Client: An exposed methionine, flanked by acidic residues and a hydrophobic patch, marks the site on my target, D-alanine--poly(phosphoribitol) ligase subunit 2 from Pseudomonadota.

The target sequence is: MTDTKAQLRNYIQDNFIMGAAAAKFSDADSFMEHAILDSTGFLELITYLEESFGIAVGDEEMIPENLDSIDNLVAFIGRKRAA

My starting minibinder, 80 residues long, is: SRFRGALHRFRKALERIVREFEARAGRKRLPVSPADRRELARIDRELEREASSPEDLELLESWGLFMLDFIEVIDRRAAQ

The two are predicted to dock like this:
Amino acid sequence: MTDTKAQLRNYIQDNFIMGAAAAKFSDADSFMEHAILDSTGFLELITYLEESFGIAVGDEEMIPENLDSIDNLVAFIGRKRAA
Amino acid sequence: SRFRGALHRFRKALERIVREFEARAGRKRLPVSPADRRELARIDRELEREASSPEDLELLESWGLFMLDFIEVIDRRAAQ
Repeated sequence: MTDTKAQLRNYIQDNFIMGAAAAKFSDADSFMEHAILDSTGFLELITYLEESFGIAVGDEEMIPENLDSIDNLVAFIGRKRAA
Repeated sequence: SRFRGALHRFRKALERIVREFEARAGRKRLPVSPADRRELARIDRELEREASSPEDLELLESWGLFMLDFIEVIDRRAAQ
């Protein structure tokens, strides 16, 4: 859980958040609302999740409730690993 | 289900379009083609037709918030 959250923070910061905005982005902040990711960015994120965490993101699971913040991603990965 | 089949085809079409768009990095990038626009529209109509439950309809709405602005994103990037 903790390692997963740190890994996700680093990935998002390294790939999608540049400059001073990274210092203010929190784990609960919406990627869409803060313009961190657009539709193509979310497709890239999904690829990263599948490769890094060994999970399969189903078509029905590509929804904001699973993917739109660090906290959402941590919870989602946890559910996929418990399955 | 026919809804899930349509959703899968929509995802695969989006992935192909992104792959083709990114393959042109370093060359002039192109907006979503008319053929691809028609294919996405056809699948979208199929999704709307095949949605049979409140859960299906909620999933379509979530995709609208999330992925269905995809054409606009590609077109905007191609104009830059």

Consultant: The binder faces that site with helices 1 and 3. Every structure and binding effect here is predicted by computation, not measured. Each mutant is compared with its parent, the best design up to that point.

Client: Does L65→V/F66→I make this a better binder?

Consultant: No, a worse one, by prediction. On helix 3, the binder's L65 only grazes target M32, while its F66 nestles among target M32, F42, M62, I63, P64 and L67. The mutant cannot be placed reliably. Losing the ring may be responsible, but the two mutations are tested together.

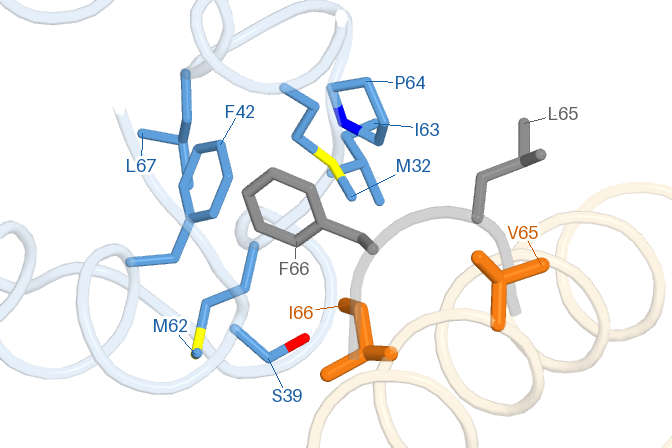
Binder L65→V/F66→I near target M32, F42, M62 and P64, with old side chains gray, new ones orange and target residues blue. Throughout, dashed lines are the polar contacts of just the one model drawn; the text goes by what most predictions agree on, which may be fewer bonds.

Client: Does R77→I weaken binding?

Consultant: Yes, predicted binding falls sharply. The binder's R77, on helix 3, forms a salt bridge with target D38 and a hydrogen bond to target T40. An isoleucine side chain can make neither, which may be why no dependable complex emerges.

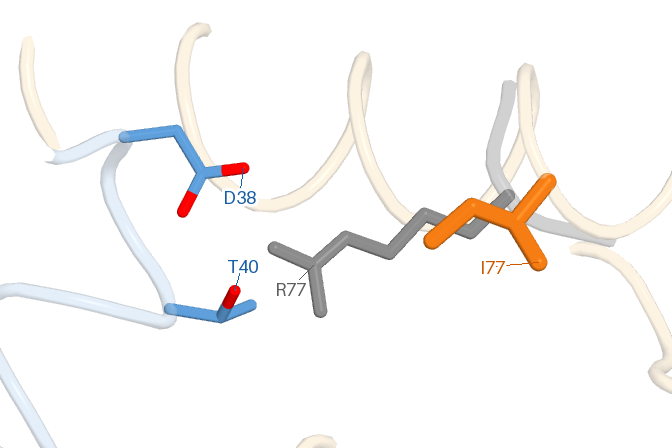
Binder R77→I, overlaid on the parent's pose, beside target D38 and T40.

Client: Would F66→L alone help or hurt the interaction?

Consultant: Hurt, and badly, in the prediction. Leucine is hydrophobic but smaller than phenylalanine, and probably cannot fill the space around target F42 and M62 as the ring does. Where this mutant sits is uncertain.

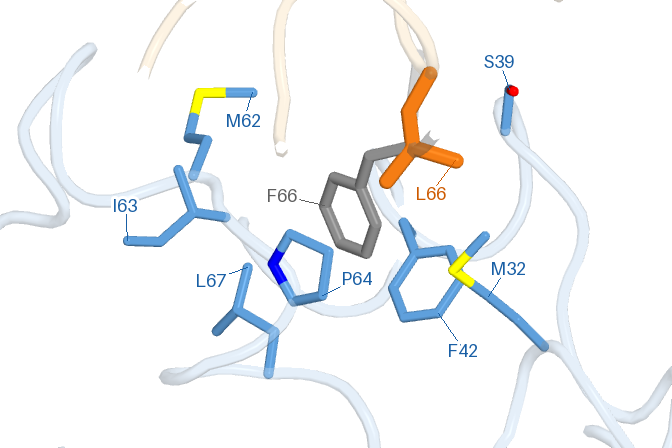
Binder F66→L, overlaid on the parent's pose, among target M32, F42, M62 and P64.

Client: Does binding survive E58→Y intact?

Consultant: Yes, and it is predicted to improve greatly. On binder helix 3, the glutamate has no consistent partner, whereas tyrosine brushes target I63, P64 and E65. The salt bridge from binder R77 to target D38 disappears. Such light contacts hardly explain the gain, though removing a negative charge near an acidic surface may contribute. This mutant becomes the parent.

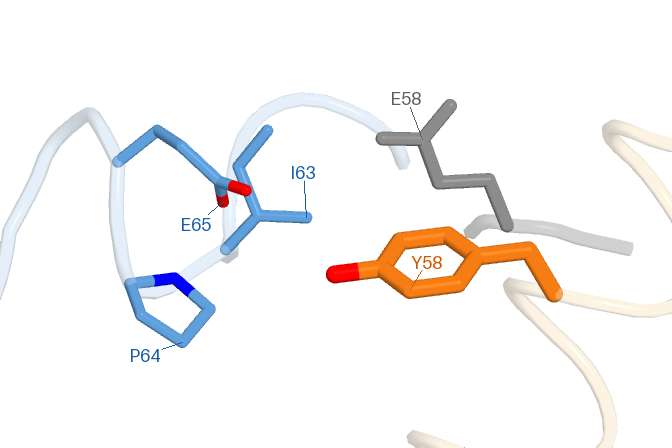
Binder E58→Y beside target I63, P64 and E65.

Client: If R77→V were made in this parent, would binding suffer?

Consultant: Yes, modelled binding would suffer severely. Binder R77 now only skims target T40, yet valine leaves the complex ill defined. That faint contact doesn't account for the loss; the positive charge may matter at longer range.

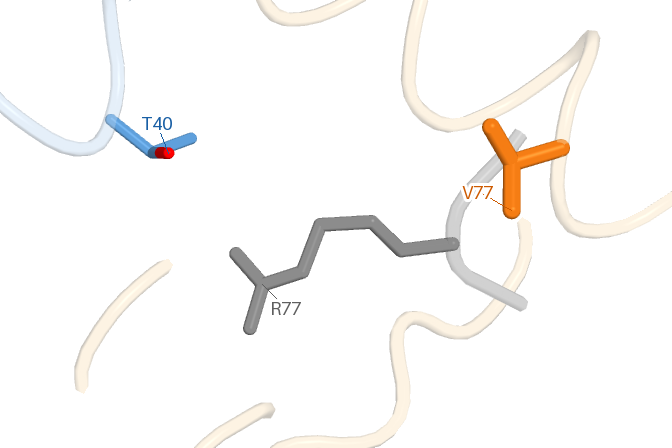
Binder R77→V, superimposed on the parent's pose, near target T40.

Client: Would swapping the parent for the F66→W mutant improve our hit?

Consultant: No, expect a large setback. In this parent, binder F66 rests against target S39, F42 and L43. Tryptophan keeps target F42 but trades the other two for M62. With leucine also faring poorly, I infer that this spot selects for shape as well as hydrophobicity.

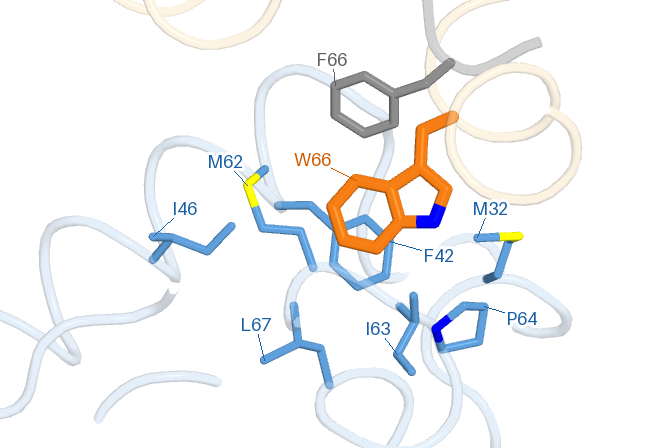
Binder F66→W among target M32, F42, I46 and M62.

Client: Does R77→N give us a better binder?

Consultant: No, the prediction is for a far worse one. Arginine's light touch on target T40 gives way to an uncertain placement. Polar asparagine loses out like the hydrophobic replacements, suggesting that arginine's charge or reach is what counts.

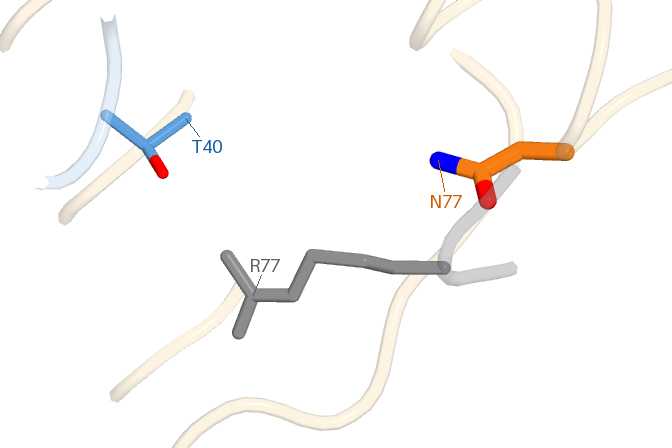
Binder R77→N, set onto the parent's pose, near target T40.

Client: Does Y58→R/M67→R weaken binding?

Consultant: Yes, computed binding drops steeply. The tyrosine's light contacts with target I63, P64 and E65 vanish. Neither new arginine on helix 3 finds a steady partner, though binder M67 has none either. Elsewhere, binder E22 meets target E44, binder L65 meets target M32, and binder D69 nears the like-charged target D38. Neither mutation can be singled out, but adding positive charge is evidently not enough.

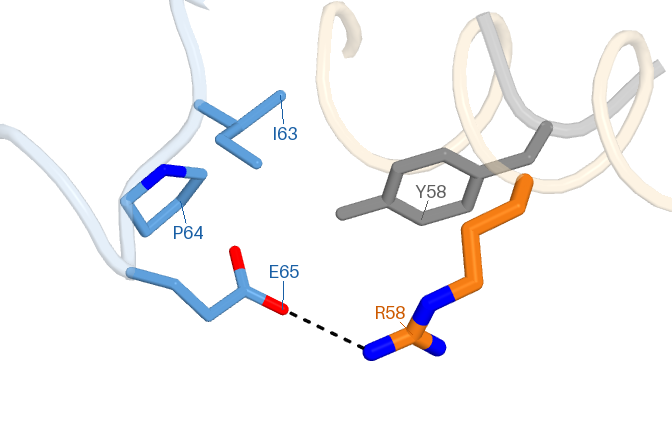
The binder's Y58→R mutation beside target I63, P64 and E65.

Client: Would H8→R help or hurt?

Consultant: It is predicted to hurt a great deal. Binder H8, on helix 1, lies against target D59 and hydrogen-bonds to it. Arginine could in principle pair with that aspartate, but no convincing arrangement appears. Perhaps it is too long for the spot.

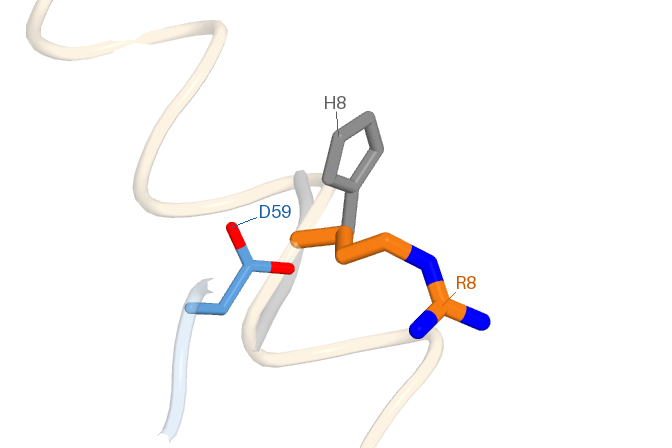
Binder H8→R, overlaid on the parent's pose, next to target D59.

Client: Does binding come through H8→D/E15→I intact?

Consultant: No, it weakens greatly in the model, leaving no trustworthy pose. On helix 1, aspartate replaces the histidine bonded to target D59 and may repel that residue. Binder E15 only grazes target L43, but its replacement could share the blame.

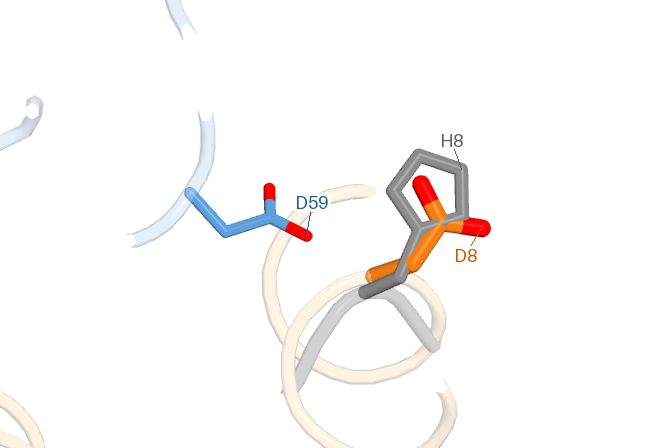
The binder's H8→D mutation next to target D59.

Client: With L7→Y, would binding suffer?

Consultant: Yes, heavily, according to the prediction. Binder L7, on helix 1, also leans on target D59. The bulkier tyrosine may crowd that region, although the mutant's position is too uncertain to tell.

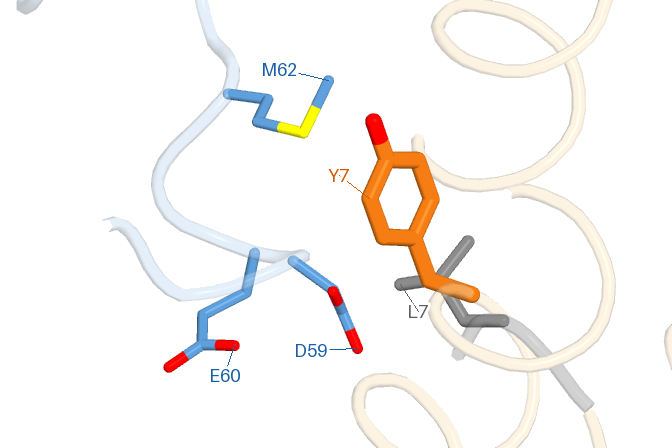
Binder L7→Y, superimposed on the parent's pose, near target D59, E60 and M62.

Client: Would trading the parent for Y58→R/F66→L improve our hit?

Consultant: No, it is a major predicted setback. Binder R58 retains only a glancing contact with target I63, and binder L66 keeps target S39 while losing F42 and L43. F66→L alone is damaging in the starting design, so it plausibly contributes here.

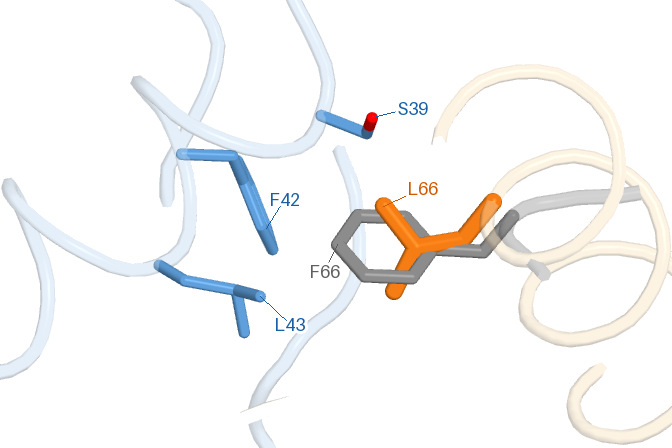
The binder's F66→L mutation beside target S39, F42 and L43.

Client: Does S62→I make a better binder?

Consultant: Yes, the prediction says it does. The parent's S62, on helix 3, has no lasting contact, whereas isoleucine settles against target P64. Covering that nonpolar ring likely helps. Binder E22 also moves clear of the like-charged target E44, while binder V73 and I74 lose their packing against target T40. The mutation joins Y58 in the new parent.

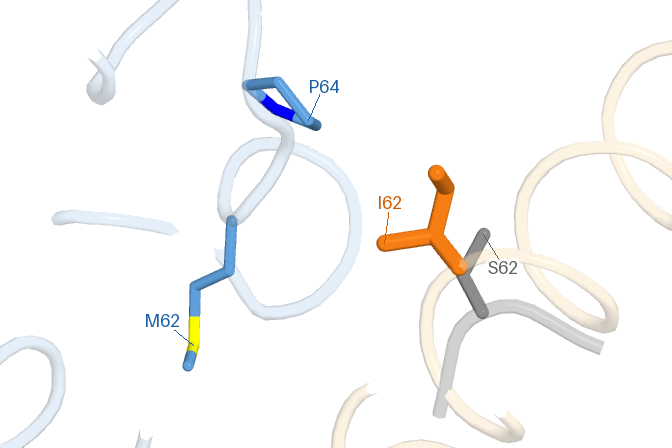
Binder S62→I near target M62 and P64.

Client: Does F10→M/V18→L weaken binding?

Consultant: No, it strengthens predicted binding. Both lie on binder helix 1, where position 10 makes no steady target contact before or after. Binder V18 touches target T40, and the longer leucine reaches target L43 too. Elsewhere, binder V73 regains target T40, binder E22 again nears target E44, and binder Y58 slips off target I63. The extra reach could explain the gain, but neither mutation is isolated. Both carry forward.

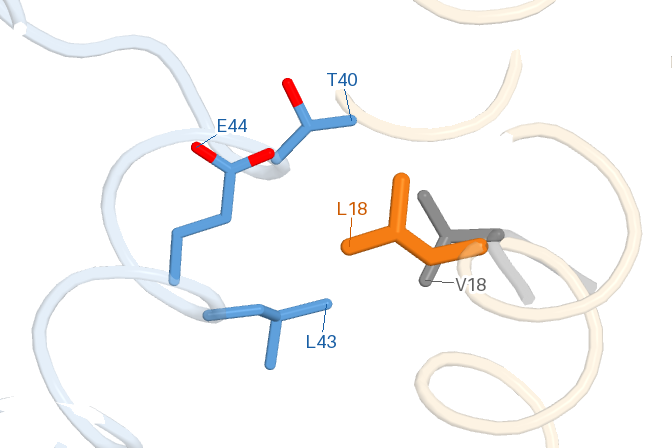
The binder's V18→L mutation beside target T40, L43 and E44.

Client: Would L14→S help or hurt the interaction?

Consultant: Hurt, by a wide computed margin. Binder L14, on helix 1, scarcely reaches target L43, yet the serine mutant has no well-defined pose. Direct contact explains little; leucine may instead support the binder's own helical packing.

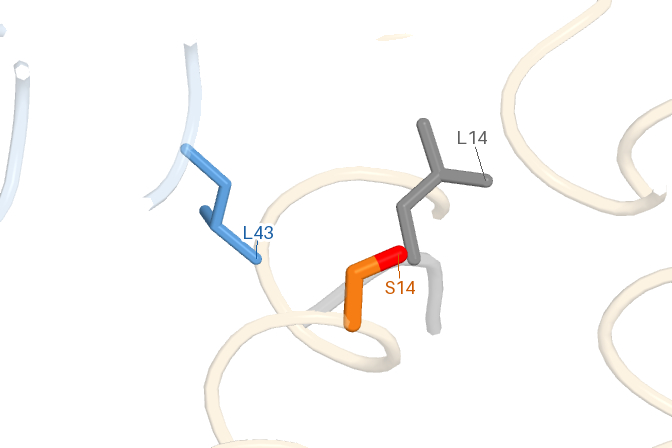
Binder L14→S near target L43.

Client: Does binding survive R11→E intact?

Consultant: No, it is expected to weaken drastically. From helix 1, binder R11 forms salt bridges with target E50 and D59, hydrogen-bonds to the backbone of target V57 and lies against target M62. Glutamate reverses the charge, probably turning attraction into repulsion, and no reliable complex results.

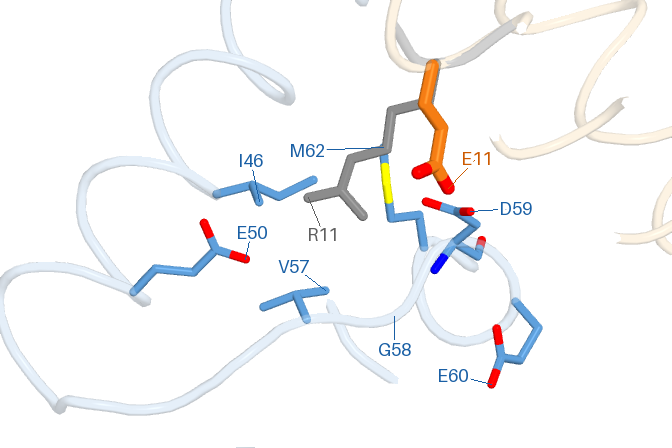
Binder R11→E, overlaid on the parent's pose, among target E50, V57, D59 and M62.

Client: Which design comes out best overall?

Consultant: The one carrying F10→M/V18→L/E58→Y/S62→I. It is predicted to bind far better than the start, with a confidently modelled interface.

Its sequence is: SRFRGALHRMRKALERILREFEARAGRKRLPVSPADRRELARIDRELEREASSPEDLYLLEIWGLFMLDFIEVIDRRAAQ

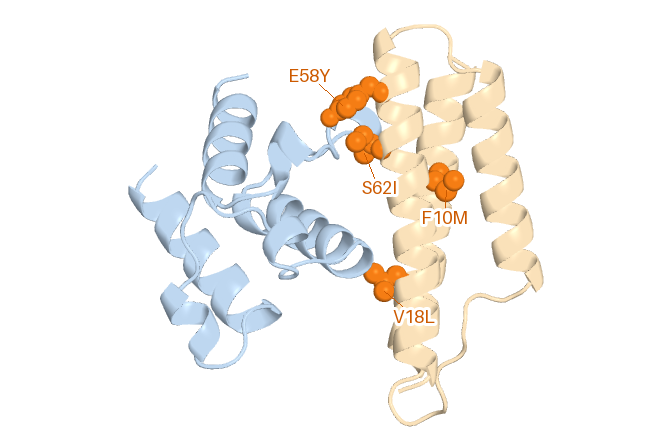
The whole final complex, with the target pale blue, the binder pale orange and side chains that differ from the start as orange spheres.

Client: So what does this target want from a binder?

Consultant: On binder helix 1, the predictions favor arginine at 11 to pair with target E50 and D59, with histidine at 8 and leucine at 7 against that same aspartate. They also favor leucine at 14, and leucine at 18 over target T40 and L43, the latter tested only alongside methionine at 10.

On helix 3, they favor tyrosine at 58, which hydrogen-bonds to target E65 in the final design, isoleucine at 62 against target P64, phenylalanine at 66 against target S39, F42 and L43, and arginine at 77. Binder L59 and W63 cover target E60 and M62, while binder D69, F70, V73 and I74 gather around target D38, S39 and T40, though no mutant tests those positions.

The predictions argue against acidic side chains facing target D59, bulkier ones at binder positions 7 and 8, resizing the binder's F66, and shortening its L14 or R77, however slight their contacts look.